A nanobody against the molybdopterin synthase sulfur carrier subunit

The target was the molybdopterin synthase sulfur carrier subunit from the Terrabacteria group.

Target sequence: MTNVKVIFFGQLRTFTGTRERTISLEDSADLSHLISRLNEEYDNFEAQINSIKGLRILVNGREYELTGGLNTPLYEGDTVVFLPPVFGG

Starting nanobody, numbered sequentially along the chain: QVQLQESGGGLVQPGGSLRLSCAASGSISLIILEGWYRQDPGKGRELVALILSSGFPDYAGSVKGRFTISRDNAKNTVYLEMSSLKPEDTAVYYCNALAILKDGDLPDFWGQGTQVTVSS

This is the structural model for those sequences.
Amino acid sequence: MTNVKVIFFGQLRTFTGTRERTISLEDSADLSHLISRLNEEYDNFEAQINSIKGLRILVNGREYELTGGLNTPLYEGDTVVFLPPVFGG
Amino acid sequence: QVQLQESGGGLVQPGGSLRLSCAASGSISLIILEGWYRQDPGKGRELVALILSSGFPDYAGSVKGRFTISRDNAKNTVYLEMSSLKPEDTAVYYCNALAILKDGDLPDFWGQGTQVTVSS
């Protein structure tokens, strides 16, 4: 089992009702597996994140496009942040 | 364990400039992102600007084009350069950091706040 900490910002914090969660994944899981697991826990989670224009996903502080996209491998103790954009005043 | 210290606030006339600093000290494993929030009396804290560990910044619409956030990784210090200041920018400004500790804790690290007053 691989334990990953997930941090929610903005509207995702409201949607999930929490700042953070620890999620247990199978070994060798990637970011897509984490999103699927979150979608099981929070109804329509995947649709929610897909609807947020400009959403950033950070894996240990790096944007996921730079770490392998949805295939970014996840390891024990990793932190994944779902960060909607700040703008909109 | 981790301390954030803001400085650089003060009284300035409309159109003026200030630079806020946020120095981090203590045992820091990894900072994921840092932000500046501001708060009017009796209201909640509003996110003003954030900066990712990569250096990528993002801004609230009300300050975009006037404020610049930056980080000096060697000093563990984040700056908010504020220009073209308006009376509505008057607030207590707080630095916040999202940091990963080795044990997985993600405490909210907040500074004590620094007052910015824009008044004619």
């Amino acid at each position: 089992m691989t334990n990953v900490k997930v941090i929610f910002f903005g509207q995702l914090r409201t949607f999930t009702g929490t700042r953070e969660r620890t999620i247990s994944l199978e070994d060798s899981a990637d970011l897509s597996h984490l999103i699927s697991r979150l979608n099981e826990e929070y109804d329509n989670f995947e649709a929610q994140i897909n609807s947020i224009k400009g959403l950033r996903i950070l894996v240990n502080g790096r944007e996921y496009e730079l770490t392998g996209g949805l295939n970014t491998p996840l390891y024990e103790g990793d932190t994944v942040v779902f960060l909607p954009p700040v703008f909109g005043g | 364990q981790v301390q954030l210290q803001e400085s650089g606030g003060g009284l300035v006339q409309p159109g003026g400039s200030l630079r806020l600093s946020c120095a981090a000290s203590g045992s820091i494993s990894l900072i994921i992102l840092e932000g500046w929030y501001r708060q009017d009396p009796g209201k909640g804290r509003e996110l003003v600007a954030l900066i990712l560990s990569s250096g990528f910044p993002d801004y609230a619409g009300s300050v975009k084009g006037r404020f610049t956030i930056s980080r000096d990784n060697a000093k563990n210090t984040v700056y908010l350069e504020m220009s073209s200041l308006k009376p509505e920018d008057t607030a207590v400004y707080y630095c916040n950091a999202l940091a990963i500790l080795k044990d997985g804790d993600l405490p909210d690290f907040w500074g004590q706040g620094t007052q910015v007053t824009v008044s004619s």

All structures and binding outcomes described here were predicted by computation, and none was measured.

The first trial, F56Q in CDR2, left predicted binding essentially unchanged. The nanobody could not be placed reliably on the target with either the aromatic ring or the polar amide, so no contacts could be compared. The starting design remained the reference, the best design so far and the basis for the next trial.

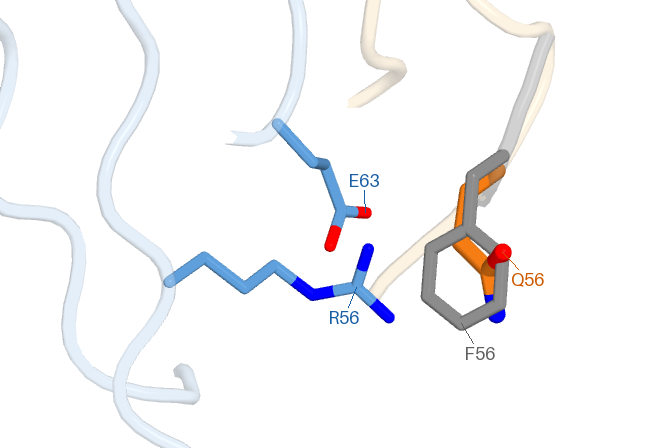
F56Q beside target R56 and E63, with the old side chain in gray, the new one in orange and target residues in blue. These views use one predicted model apiece and draw its polar contacts as dashes; the discussion ignores those that don't recur across predictions.

D58F, also in CDR2, was disfavored by the calculation. It exchanged a carboxylate for a hydrophobic ring, but neither design had a dependable binding mode to explain the loss. The binder kept D58.

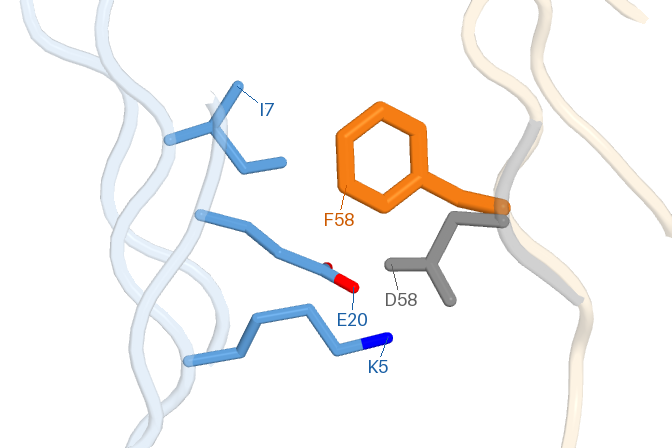
D58F with target K5, I7 and E20, the old binder laid onto the new pose.

With S29R in CDR1, the nanobody was predicted to bind more tightly. A well-defined complex appeared for the first time, although the arginine itself made no consistent contact with the target, so direct contacts did not explain the gain. This variant became the reference.

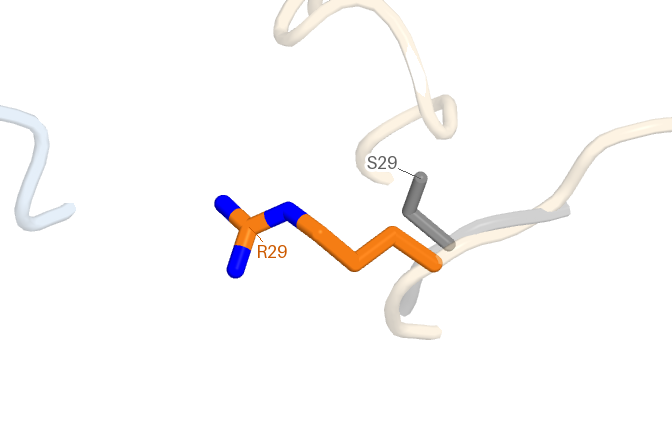
S29R, with no target residue near enough to be drawn.

The combination F56I+Y59A+L106Y was predicted to bind more weakly. In the reference, F56 of CDR2 lay against target R56, Y59 grazed target V86, and L106 of CDR3 rested on the target strand residues K5 and I7. The variant had no reliable placement. An aromatic ring can stack on arginine as isoleucine cannot, which may have mattered, but the three effects could not be separated. None of the substitutions was kept.

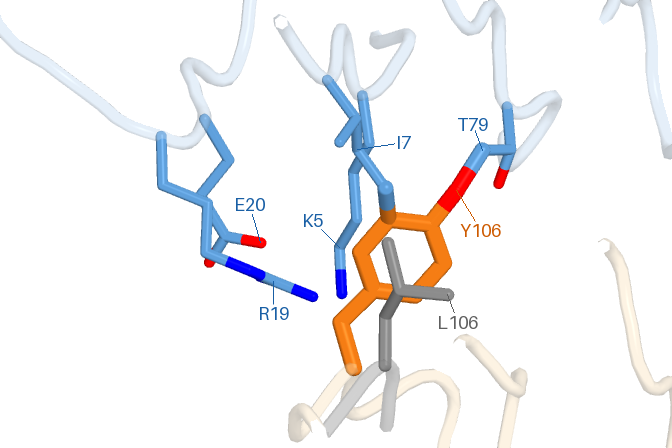
L106Y with target K5, I7, R19, E20 and T79.

The next trial, L52I+P57A+L98N, was strongly favored by the calculation. In CDR2, L52 had touched target L58 and E63, whereas I52 lay against target L58 and L83, two hydrophobic strand residues that plausibly suited an aliphatic side chain better. Position 57 made no lasting contact as proline or alanine, and in CDR3 the smaller, polar N98 met target F9 as leucine had.

The binder also shifted on the target. Its R29 gained a hydrogen bond to target T79, L30 came against the same threonine, and I32 left it for target F9. In exchange, binder L50 lost target L83, and D58 lost a hydrogen bond to the backbone of target V86. No single substitution could be credited, and all three joined S29R in the new reference.

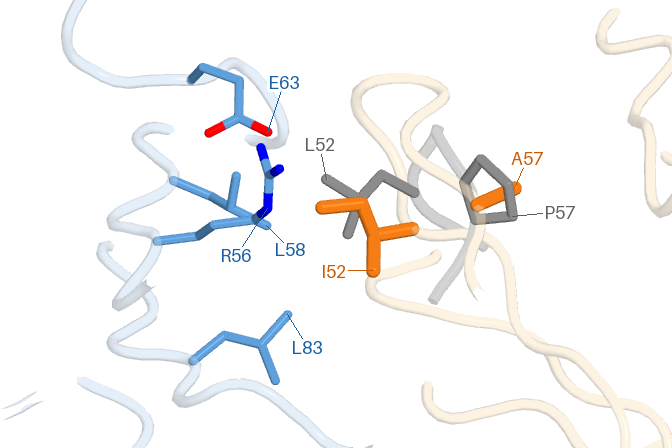
L52I and P57A with target R56, L58, E63 and L83.

I32L+I52Y+N98V was predicted to bind far more weakly. All three positions had faced hydrophobic strand residues: I32 met target F9 and V81, I52 met target L58 and L83, and N98 met target F9. Afterward the complex was no longer well defined. Altered branching and a bulky phenol may together have spoiled the fit to this surface, and the reference stood.

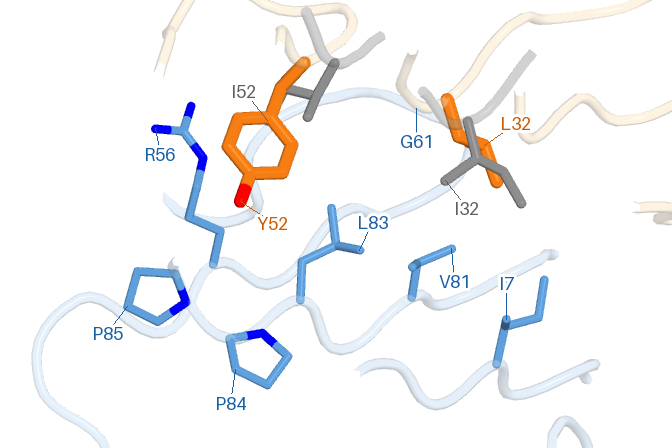
I52Y and I32L with target I7, R56, G61, V81, L83, P84 and P85.

S53F in CDR2 was heavily disfavored. The serine had sat against target G61, in a loop, and formed a hydrogen bond to its backbone. Phenylalanine reached target G61 and R62 but had no hydroxyl to offer. Nearby, binder I52 lost target L83 and S54 lost its packing against target E63. The ring probably displaced a segment that a small polar residue had let lie close, and serine was retained.

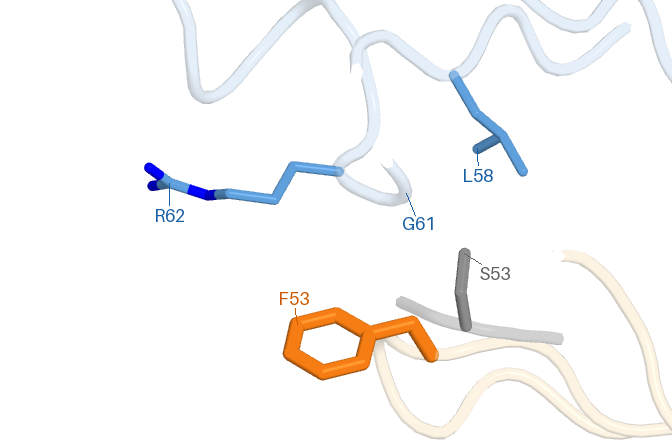
S53F with target L58, G61 and R62.

For I52F, the prediction was much weaker binding. Isoleucine had fitted against target L58 and L83, while phenylalanine left the binder without a credible position. Because this substitution was made alone, it showed that hydrophobicity was not sufficient here. Taken with the earlier tyrosine variant, it suggested a space too confined for an aromatic ring. I52 stayed.

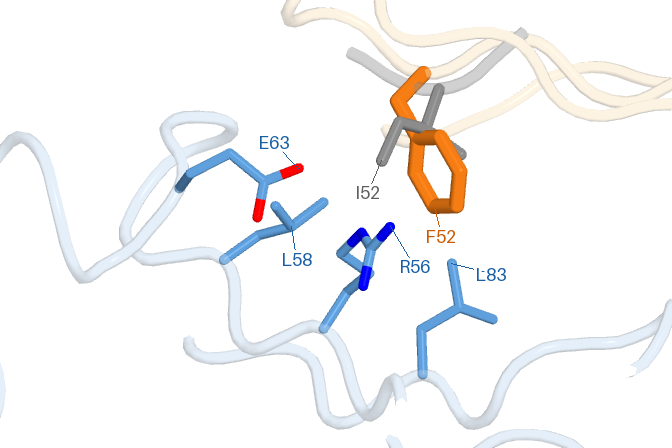
I52F with target R56, L58, E63 and L83.

R29S+I52L, which restored two starting residues, was disfavored by the calculation. Serine lost the hydrogen bond that R29 had made to target T79, and leucine kept target L83 but no longer reached target L58. Either loss could have been responsible, the second hinting that the branching of isoleucine suited this site better than that of its isomer. Neither reversion was adopted.

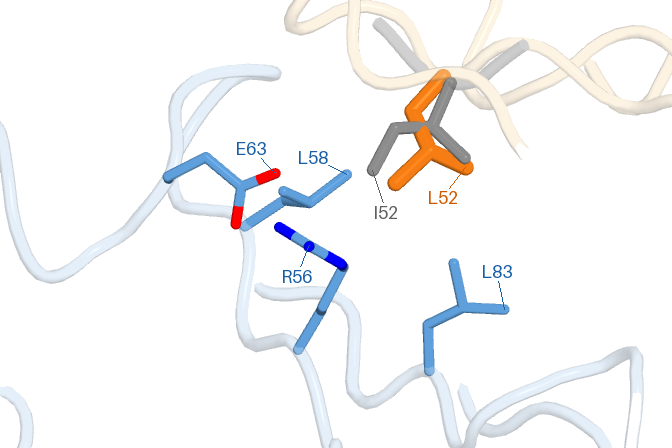
I52L with target R56, L58, E63 and L83.

Three consecutive CDR1 substitutions, I28P+R29G+L30Q, were predicted to weaken binding greatly. I28 had made no persistent contact, but R29 had bonded to target T79, and L30 had covered target N60, G61 and T79. The variant could not be placed with confidence. Besides the loss of those side chains, adjacent proline and glycine residues may have reshaped the loop. The reference was unchanged.

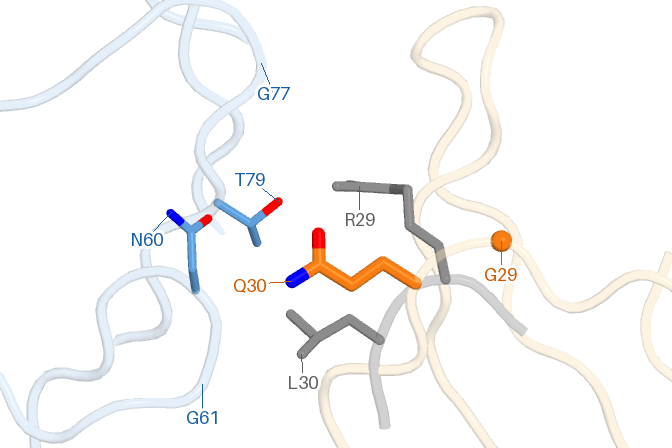
L30Q and R29G with target N60, G61, G77 and T79.

R29Y+F56E+Y59L was strongly disfavored. It removed the arginine that bonded to target T79, the ring that lay on target R56 and a tyrosine that only brushed target F87, and no reliable complex remained. Glutamate might have been expected to pair with the target arginine, but any such attraction failed to rescue this combination, which was discarded.

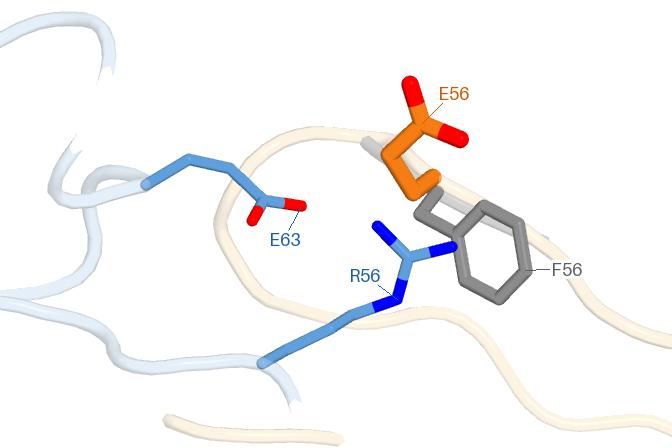
F56E with target R56 and E63.

The CDR2 variant L50W was predicted to bind much more weakly. Leucine had contacted the target loop residues V86 and F87. Tryptophan kept both and added target L83, while over in CDR1, L30 lost target T79. The large indole may have tilted the binder, although the contacts did not fully account for so large a penalty. L50 was kept.

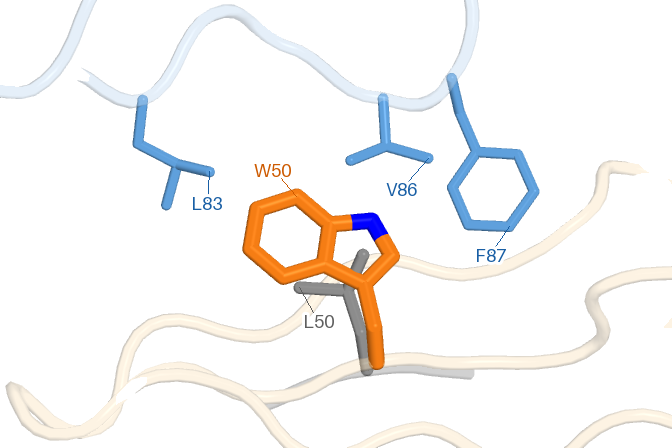
L50W with target L83, V86 and F87.

L30R+G104P+L106T was sharply disfavored by the calculation. In the reference, L30 lay on target N60, G61 and T79, G104 skimmed target K5, and L106 rested on target I7. The variant had no dependable binding mode and was dropped. Replacing two leucines with polar residues could have cost packing in both CDR1 and CDR3, and proline could have restricted the CDR3 backbone.

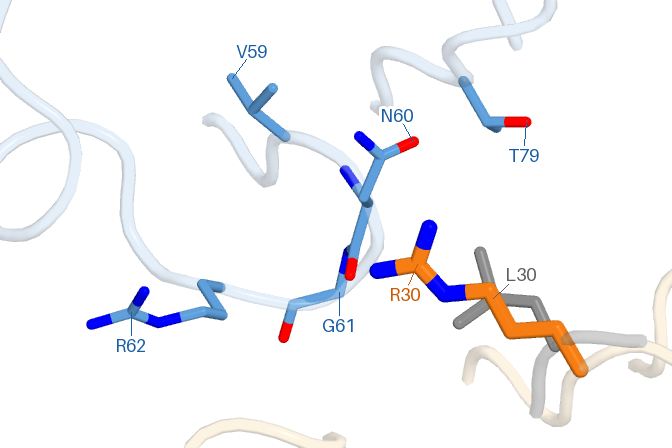
L30R with target V59, N60, G61, R62 and T79, the variant laid onto the earlier design's pose.

With L30V+L33I, predicted binding became far weaker. The shorter valine no longer reached target N60, G61 or T79, and the neighboring R29 lost its hydrogen bond to target T79. At binder position 33, isoleucine kept the contact with target F9 and added target L83. The losses pointed to position 30 as the likelier cause, though it was not changed alone. Both leucines remained.

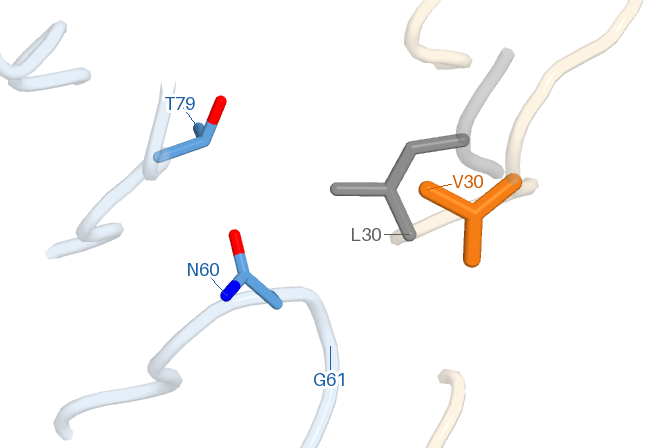
L30V with target N60, G61 and T79.

A99V+P107A in CDR3 was favored by the calculation. Neither position had a consistent contact with the target before or after. Elsewhere, binder L106 gained a contact with target R19, while L30 lost the one with target T79. The benefit was presumably indirect, perhaps because a β-branched residue and the removal of a proline adjusted how CDR3 lay. Both substitutions were carried into a new reference.

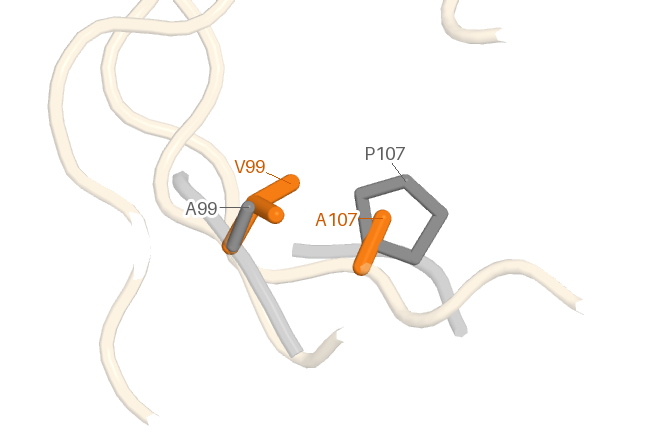
P107A and A99V, with no target residue near enough to be drawn.

S53Y+D58M was predicted to bind far more weakly than this reference. Tyrosine only grazed target G61, losing the hydrogen bond that serine had made to its backbone, while methionine touched target F87 as aspartate had. Binder L30 traded target G61 for T79, I52 traded target L83 for E63, and S54 lost its hydrogen bond to target E63. The resemblance to S53F suggested that the ring at position 53 was the main problem. The pair was not kept.

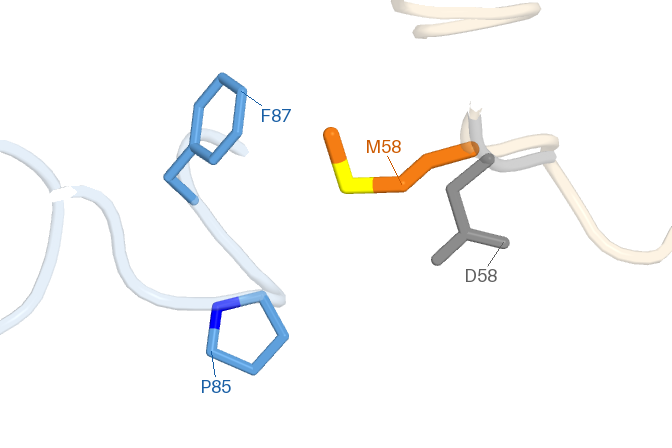
D58M with target P85 and F87.

L30F+F56Y+N98L was disfavored by a wide margin. Locally, little was lost: F30 kept target N60 and G61 and added T79, Y56 stayed on target R56, and L98 stayed on target F9. However, binder L33 moved from target L83 to F9, I52 also lost target L83, and I100 lost target I7. The substitutions seemed to be accommodated at the expense of hydrophobic packing elsewhere, and the reference held.

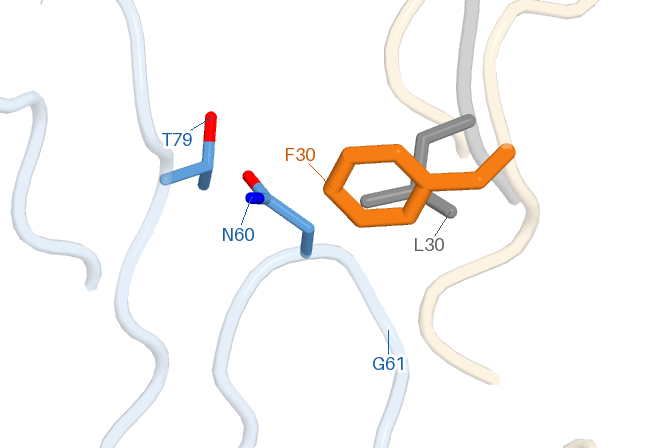
L30F with target N60, G61 and T79.

F56D+Y59L+I100F gave much weaker predicted binding. F56 had lain on target R56, Y59 had lightly touched target F87, and I100 had bridged target I7 and T79. The variant had no trustworthy placement and was set aside. Again a combination with an acid at position 56 fared poorly, although crowding by a ring at position 100 was also a plausible cause.

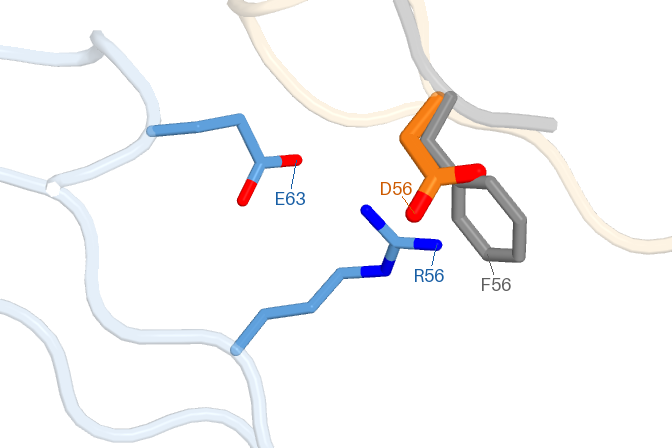
F56D with target R56 and E63, the variant laid onto the earlier design's pose.

The best design overall was therefore S29R+L52I+P57A+L98N+A99V+P107A. It was predicted to bind far more tightly than the starting nanobody, and its interface was modelled with confidence.

Final sequence: QVQLQESGGGLVQPGGSLRLSCAASGSIRLIILEGWYRQDPGKGRELVALIISSGFADYAGSVKGRFTISRDNAKNTVYLEMSSLKPEDTAVYYCNANVILKDGDLADFWGQGTQVTVSS

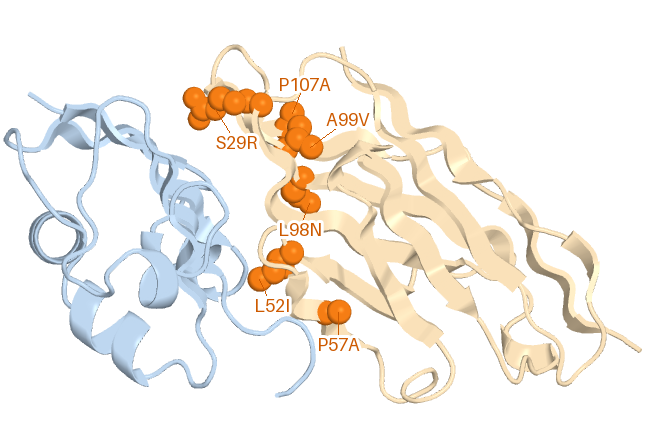
The whole final complex, with the target in pale blue, the binder in pale orange and the side chains that differ from the start as orange spheres.

Against this target, the predictions favored covering the exposed hydrophobic strand surface with medium-sized aliphatic side chains. Binder I32 met target F9 and V81, L33 met target L83, I52 met target L58 and L83, I100 met target I7 and T79, and L106 met target I7, R19 and E20. The polar N98 was accommodated against target F9. Beside this patch, L50 lay on target V86 and F87, and binder L47, D58 and A60 also gathered around that ring.

Polar contacts completed the favored interface. A small hydrogen-bonding residue suited binder position 53, where serine bonded to the backbone of target G61 and its neighbor S54 bonded to target G61 and E63. R29 bonded to target T79, and the backbone of G104 to target K5. The best design also retained L30 against target N60 and G61 and F56 against target R56, although once a defined complex existed, these were replaced only in combinations. A57, V99 and A107 arrived in favored combinations without making steady contacts themselves.

The predictions argued most clearly against aromatic rings at binder positions 50, 52 and 53, each strongly disfavored in a single substitution. With less certainty, they argued against a shorter, polar or aromatic residue at position 30 and an acid at position 56. They favored side chains sized to let all three loops settle on the target together over larger ones that gained a local contact while their neighbors lost theirs.